Substitutions in a minibinder against bacterial DNA polymerase subunit beta

The binder covered a varied surface on its target, a bacterial protein annotated as DNA polymerase subunit beta: a hydrophobic helix face, a cluster of aspartates, and a loop running into a helix that carries phenylalanine and arginine. All structures and binding effects here were computed, and none has been tested experimentally.

Target sequence: MIQTKIGIPMDKIIAFCQKWKIKEFSLFGSVLRDDFRPDSDVDVMVSFEERAGWDLSDWVDMIEELKVIFGRDVDLVEKGTIRNPFRRHSIMKTKEVLYAA

Starting binder, 76 residues: MRLISKDLLQKLIAIAHRYERKWKRKASREKDKNSIEYKLYMYYYLKNRNIRKQLEELSKFPKVDDEEVHNIIFGN

Folding the sequences together gives this model.
């Protein structure tokens, strides 16, 4: 039961996570709130299974695939790389996990 | 040594620029310039602006090292 301002194509998200060896896939930010705008990015946080080892081309491919899945721009962030403690706390408190391996 | 393609480098520049604009817009909408929120938005604005500028400088060279680009985006 996830309340978002967009439809959630779970079949495509599961396939994406399996393809990219994602351990956890979460939404955060305005897509979960009433202040989501027509031009808003979908904010996505992922963590990967150990030893995934993706490069820059893979990272861009993930972003482009998510743009197709969600039909809009995506801000893709890897869990554990958010150094600002205020941002990290806010995301962890408010995120919605859509997939966990 | 691995060279980054010009196409991939341009895509990365575009992504950094989109993030830069996003954070700049968030900062400009924040009324309290002393708030933690404003400082957070300005931090990410300046970070992404710096990434974009560094990648644009690299794009001027005929051959660009993939690892150097990776360090700009994901490093300190």
């Amino acid at each position: 039961m996830i309340q978002t301002k967009i439809g959630i194509p779970m079949d495509k998200i599961i396939a994406f996570c399996q393809k990219w060896k994602i351990k956890e896939f979460s939404l955060f930010g305005s897509v979960l709130r009433d202040d989501f705008r027509p031009d808003s990015d979908v904010d996505v946080m992922v963590s990967f299974e150990e030893r995934a080892g993706w490069d820059l081309s893979d990272w861009v491919d993930m972003i482009e695939e998510l743009k197709v899945i969600f039909g809009r721009d995506v801000d893709l962030v890897e869990k554990g790389t958010i150094r600002n403690p205020f941002r990290r706390h806010s995301i962890m408190k408010t995120k919605e996990v859509l997939y966990a391996a | 040594m691995r060279l980054i393609s010009k196409d991939l480098l341009q895509k990365l520049i575009a992504i950094a620029h989109r993030y830069e604009r996003k954070w700049k817009r968030k900062a400009s909408r924040e009324k309290d310039k002393n708030s933690i929120e404003y400082k957070l938005y300005m931090y990410y604005y300046l970070k992404n602006r710096n990434i974009r500028k560094q990648l644009e400088e690299l794009s001027k060279f005929p051959k660009v090292d993939d690892e150097e680009v990776h360090n700009i985006i994901f490093g300190n």

Binder helices 1 and 3 shared the hydrophobic face around target L56, helix 1 continued across the aspartates, and helix 2 lay against target N84, F86 and R87. Each mutant was built on the best design so far and compared with it.

The first mutant, Y44E, replaced a helix 2 tyrosine that rested against target N84 and R87 and hydrogen-bonded to the latter. Predicted binding improved, and the substitution was kept. Glutamate formed a salt bridge with R87, suggesting that a complementary charge was worth more here than a ring.

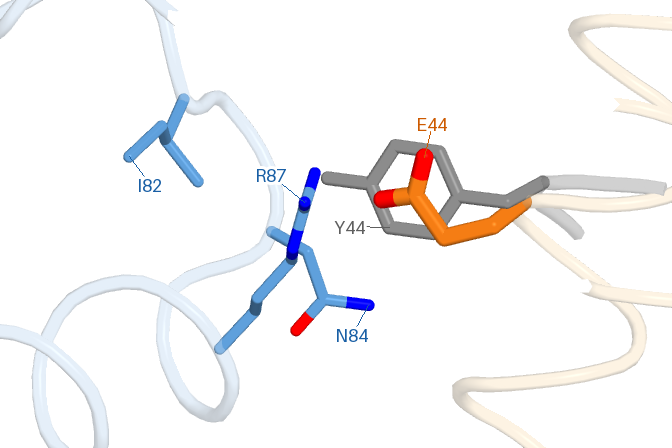
Y44E beside target I82, N84 and R87, with the old side chain gray, the new one orange and target residues blue. Dashes in these pictures mark polar contacts in a single prediction; the description keeps to bonds found in a majority of the models.

One turn away, L40E changed a leucine touching target N84 and R87. It ranked higher and was carried forward. E40 lay against F86 and R87 and made a backbone hydrogen bond to N84; its charge probably suited the nearby arginine. Binder K39 also reached target F86, and binder R2 paired with target D55.

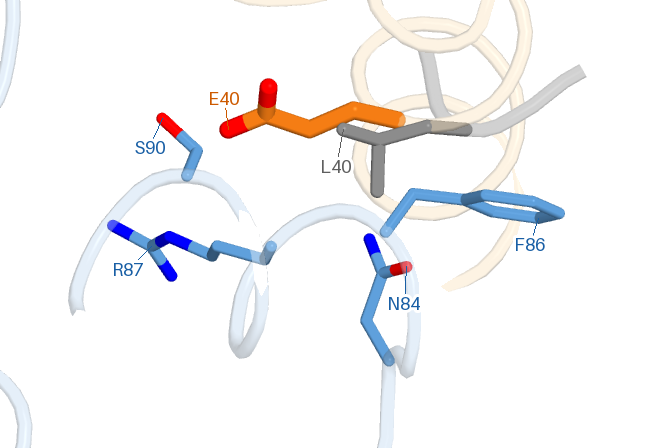
L40E with target N84, F86, R87 and S90.

K39Y put a ring in place of that helix 2 lysine on target F86. Predicted binding was essentially unchanged, so lysine stayed. Tyrosine touched the same residue, apparently offering little beyond lysine's hydrocarbon stem.

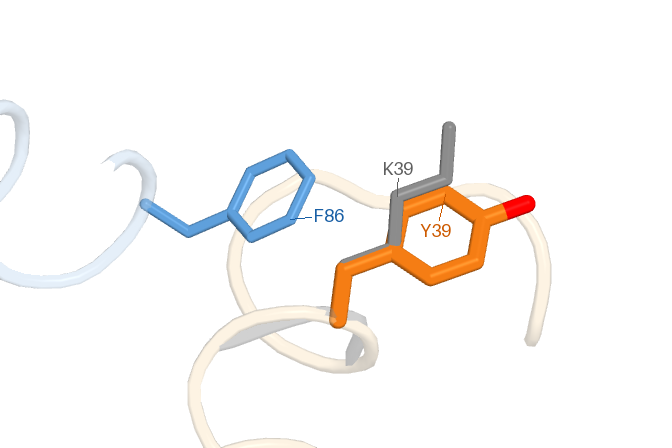
K39Y next to target F86.

R18N, E44N and V69Y spanned all three helices. Binder R18 had formed salt bridges with target D41 and D73 and bonded to the V74 backbone, E44 had engaged target N84 and R87, and V69 had touched target L56. Predicted affinity was far lower. The mutant could not be placed reliably, so lost charge pairing is only a possible explanation.

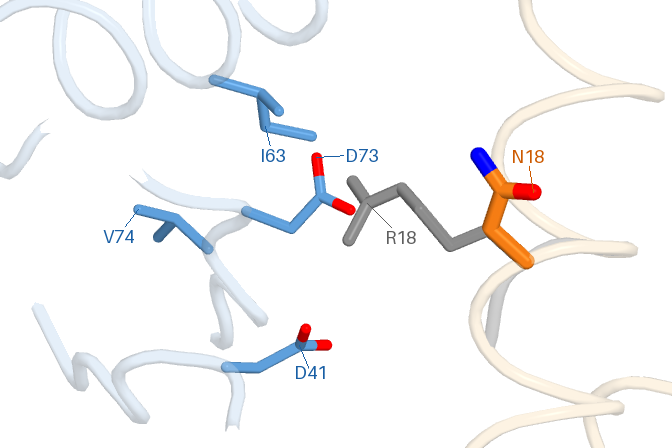
R18N, overlaid on the earlier design's pose, with target D41, I63, D73 and V74.

L8V shortened a helix 1 leucine lying on target L56, S57 and V60, while E44L replaced the glutamate paired with target R87. Together they were expected to hurt binding. V8 reached only S57, and L44 touched R87 without a salt bridge or the hydrogen bond to N84. Either loss could have mattered.

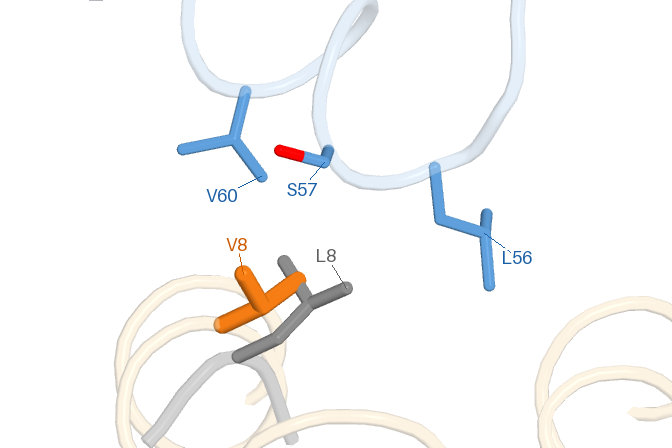
L8V against target L56, S57 and V60.

I15V trimmed a helix 1 isoleucine that contacted target V60 and I63. The mutant ranked lower. Valine only grazed I63, so it was probably too short to fill this hydrophobic spot.

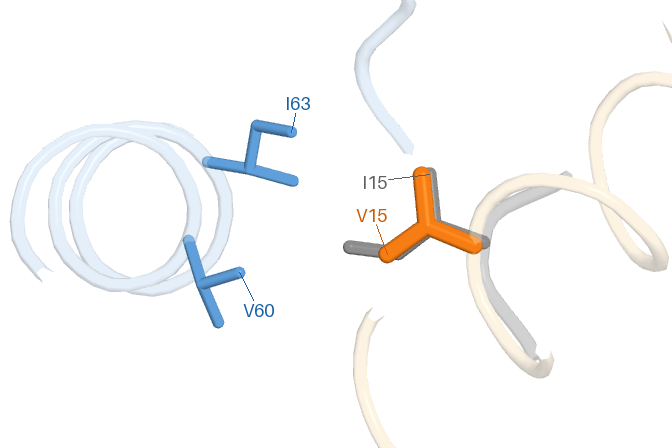
I15V with target V60 and I63.

E40R reversed the charge of the residue beside target N84, F86 and R87. Predicted binding was greatly reduced. Arginine lost the N84 and F86 contacts and brought a positive charge close to R87, making repulsion a likely cause.

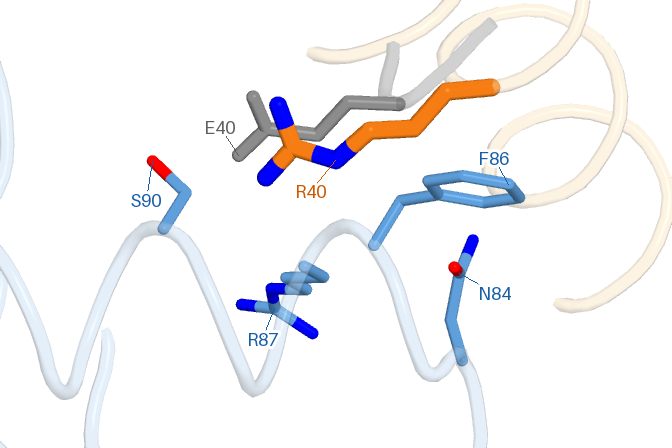
E40R near target N84, F86, R87 and S90.

On helix 2, Y43W enlarged a tyrosine touching target N84, and K47L removed a positive charge near target R87. The pair was predicted to boost binding, and both joined the best design so far. Tryptophan spread across target N84, P85 and F86, whereas leucine just brushed R83. Broader packing, less repulsion or both may have helped.

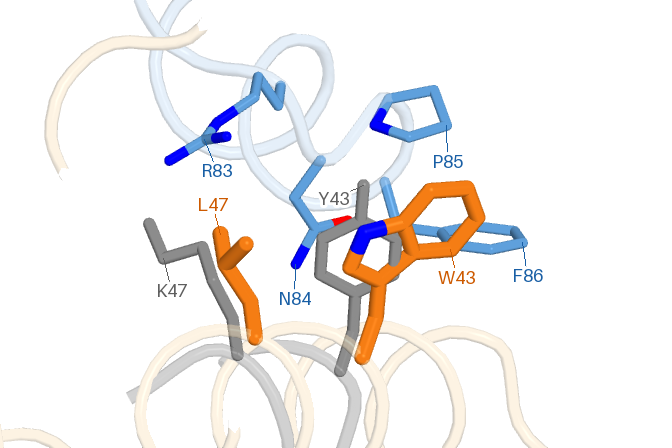
Y43W and K47L with target R83, N84, P85 and F86.

E44M exchanged the glutamate bonded to target N84 and R87 for an uncharged chain. It ranked far lower. Methionine still touched R87 but made neither polar interaction, and binder W43 lost target P85. Binder E40 took up a salt bridge with R87, which evidently could not compensate.

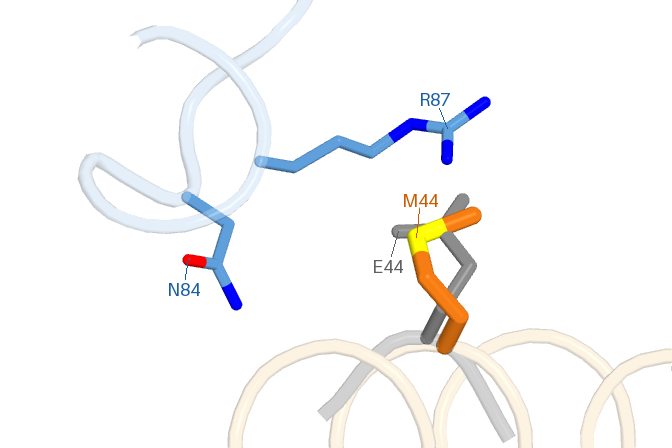
E44M beside target N84 and R87.

Another mutant combined I15V and W23Y on helix 1 with F74Y on helix 3. I15 had touched target I63, W23 target R87, and F74 target L56 and W59. Predicted affinity was lower. Y23 hydrogen-bonded to target D75 and R87, but V15 had no lasting contact and Y74 shifted to target T81. Lost hydrophobic packing plausibly outweighed the new bonds.

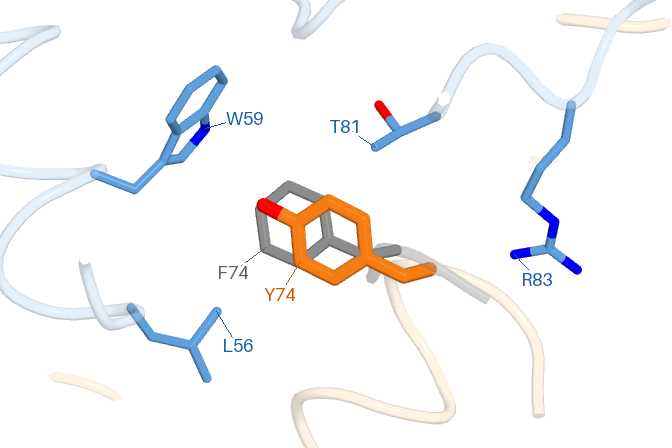
F74Y among target L56, W59, T81 and R83.

W43Y and E44Y restored the starting tyrosines, replacing the tryptophan over target N84, P85 and F86 and the glutamate paired with R87. This was predicted to diminish binding sharply. No dependable pose emerged, though the result agreed with the other losses of E44.

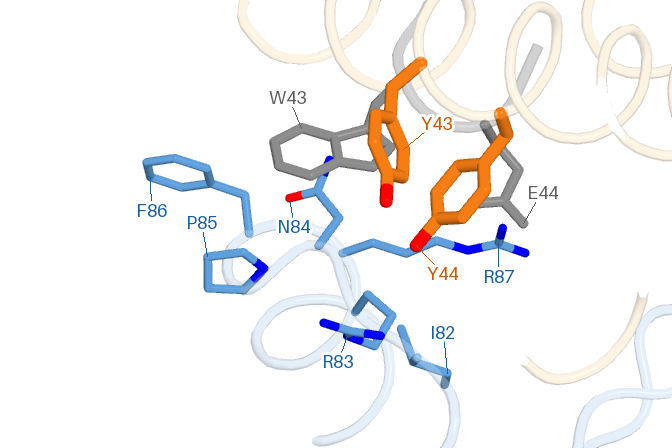
W43Y and E44Y with target I82, R83, N84, P85, F86 and R87.

W23Y, W43I and V69N altered residues resting on target R87, the N84 to F86 stretch and L56, respectively. The mutant ranked much lower. Y23 again bonded to target D75 and R87, but I43 missed P85, and neither N69 nor binder H70 held on to L56. Thinner packing at both patches was the likely cost.

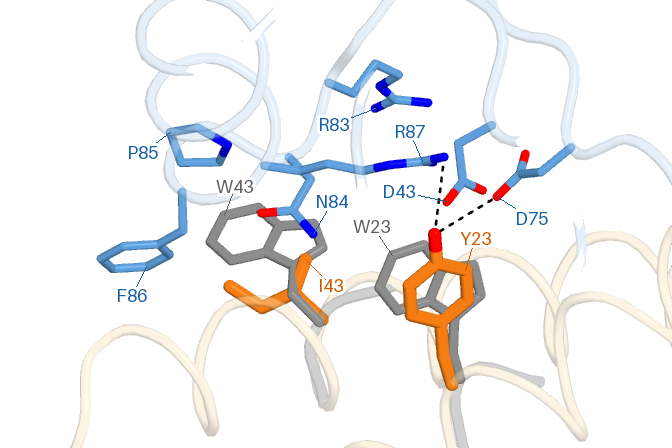
W43I and W23Y with target D43, D75, R83, N84, P85, F86 and R87.

L12H, K22R and N71Y came together. On helix 1, L12 had touched target L56 and V60, and K22 had paired with target D41, D43 and D75; on helix 3, N71 had skimmed target R83. Predicted affinity was higher, and all three were retained. H12 kept leucine's contacts and added target W59 and a hydrogen bond to the L56 backbone. R22 preserved the salt bridges and leaned on D41, while Y71 remained marginal. Binder W23 also gained a hydrogen bond to D75. The helix 1 changes look the likelier contributors, but none was tested alone.

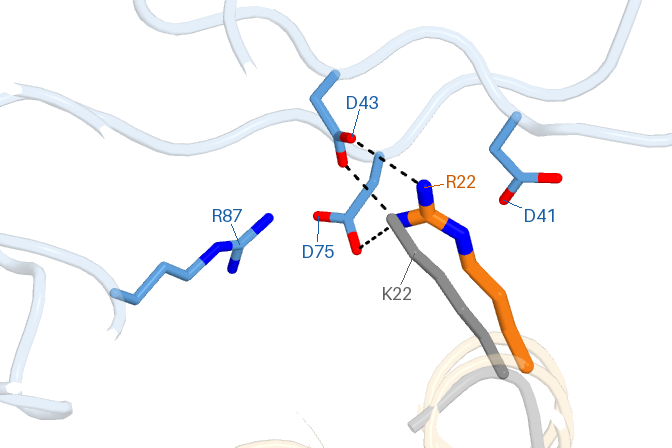
K22R with target D41, D43, D75 and R87.

I73E placed a charge on helix 3, where isoleucine had made a backbone hydrogen bond to target R83. Predicted binding was much reduced, and the binder's placement became uncertain. The contacts do not explain this, since glutamate has the same backbone groups.

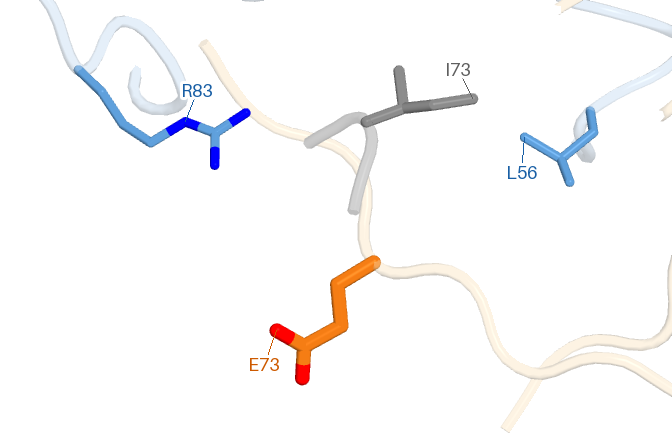
I73E, superimposed on the earlier design's pose, with target L56 and R83.

E40I, H70V and I72K changed the glutamate beside target N84, F86 and R87, a helix 3 histidine on target L56, and an isoleucine whose backbone bonded to target R83. The combination was expected to hurt considerably. V70 and K72 preserved those contacts, while I40 kept its packing but lost the N84 bond. Removing the acid near R87 may have contributed.

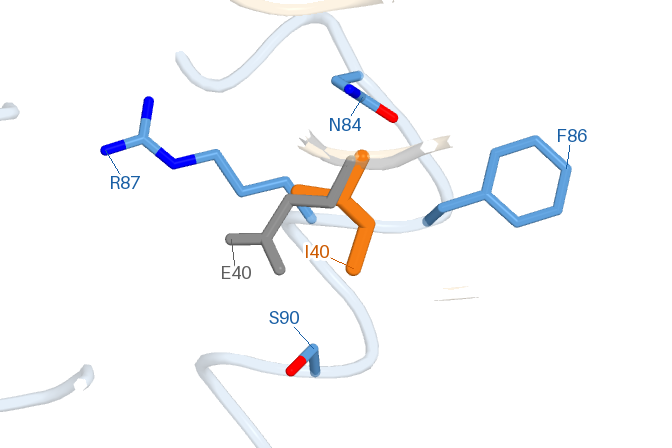
E40I beside target N84, F86, R87 and S90.

Y19L replaced a helix 1 tyrosine that touched target D75 and bonded to the L76 backbone, and K39F replaced the lysine on target F86. The mutant ranked about level and was not adopted. L19 still touched D75 without the hydrogen bond, and F39 stayed on F86. Both positions seemed tolerant, although opposing effects could have cancelled.

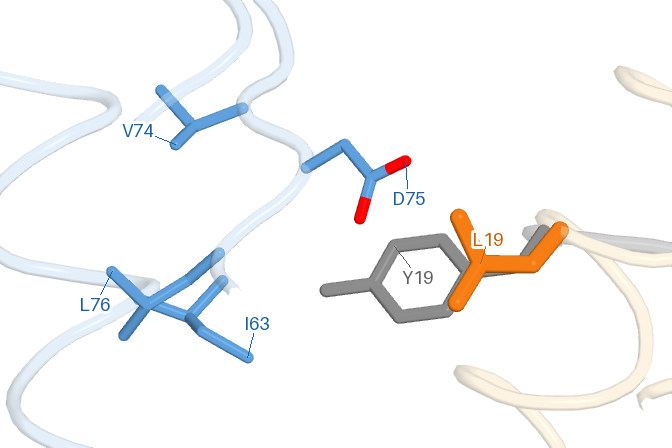
Y19L with target I63, V74, D75 and L76.

I72P altered a helix 3 residue with a backbone hydrogen bond to target R83. Predicted affinity was far lower. Proline made no stable target contact. Its ring restricts the backbone and removes the amide hydrogen, so it may have distorted this end of the helix.

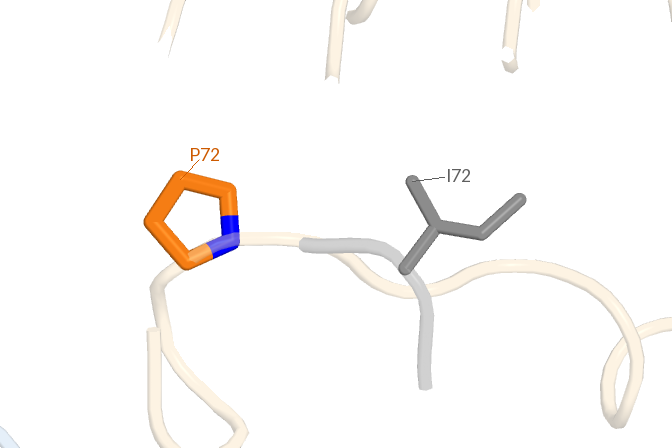
I72P, with the old binder overlaid on the new pose.

E40M and H70L replaced the glutamate against target N84, F86 and R87 and the histidine on target L56. Predicted binding was reduced. Both new residues kept those contacts, though binder W23 lost its bond to target D75. The missing negative charge would fit the other results at position 40, but H70L may share responsibility.

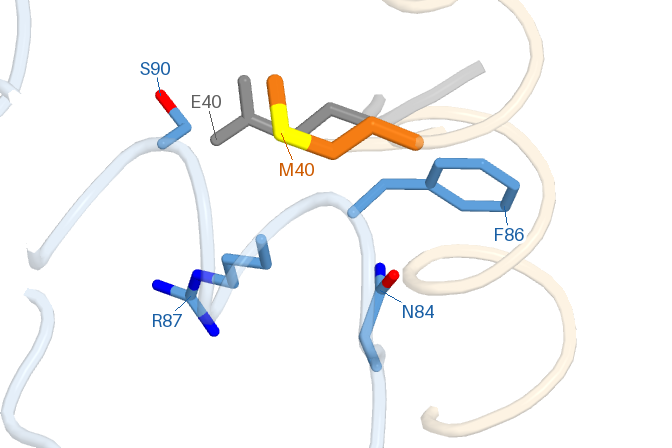
E40M near target N84, F86, R87 and S90.

The best design overall carried L12H, K22R, L40E, Y43W, Y44E, K47L and N71Y. It ranked far higher than the start, and its interface was predicted with confidence.

Final sequence: MRLISKDLLQKHIAIAHRYERRWKRKASREKDKNSIEYKEYMWEYLLNRNIRKQLEELSKFPKVDDEEVHYIIFGN

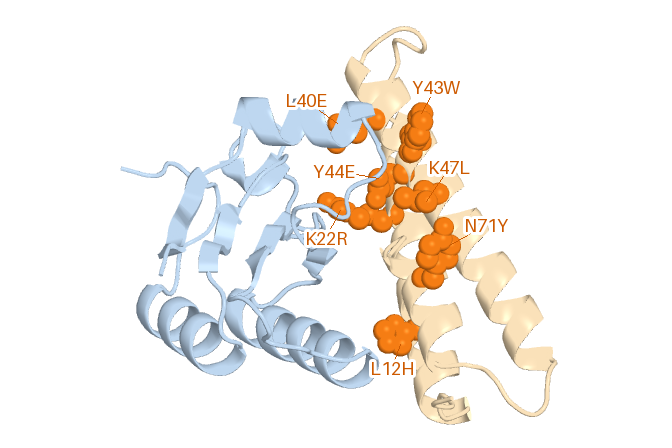
The final complex, with the target pale blue, the binder pale orange and side chains that differ from the start as orange spheres.

For this target, the predictions most clearly favor glutamates at binder positions 40 and 44, facing target R87. Every mutant that removed either ranked lower. Beside them, they favor tryptophan at 43 over target N84 to F86 and an uncharged residue at 47, a benefit seen only as a pair. Binder positions 19 and 39 appear more permissive.

Elsewhere, the predictions favor isoleucine over valine at binder position 15, reaching target I63. With less certainty, because the substitutions were combined, they favor arginine at 22 against the aspartates, histidine at 12, and hydrophobic residues at 8, 69 and 74 around target L56 and W59. They argue against positive charge at binder position 40, proline at 72, glutamate at 73, and giving up hydrophobic packing in exchange for extra hydrogen bonds.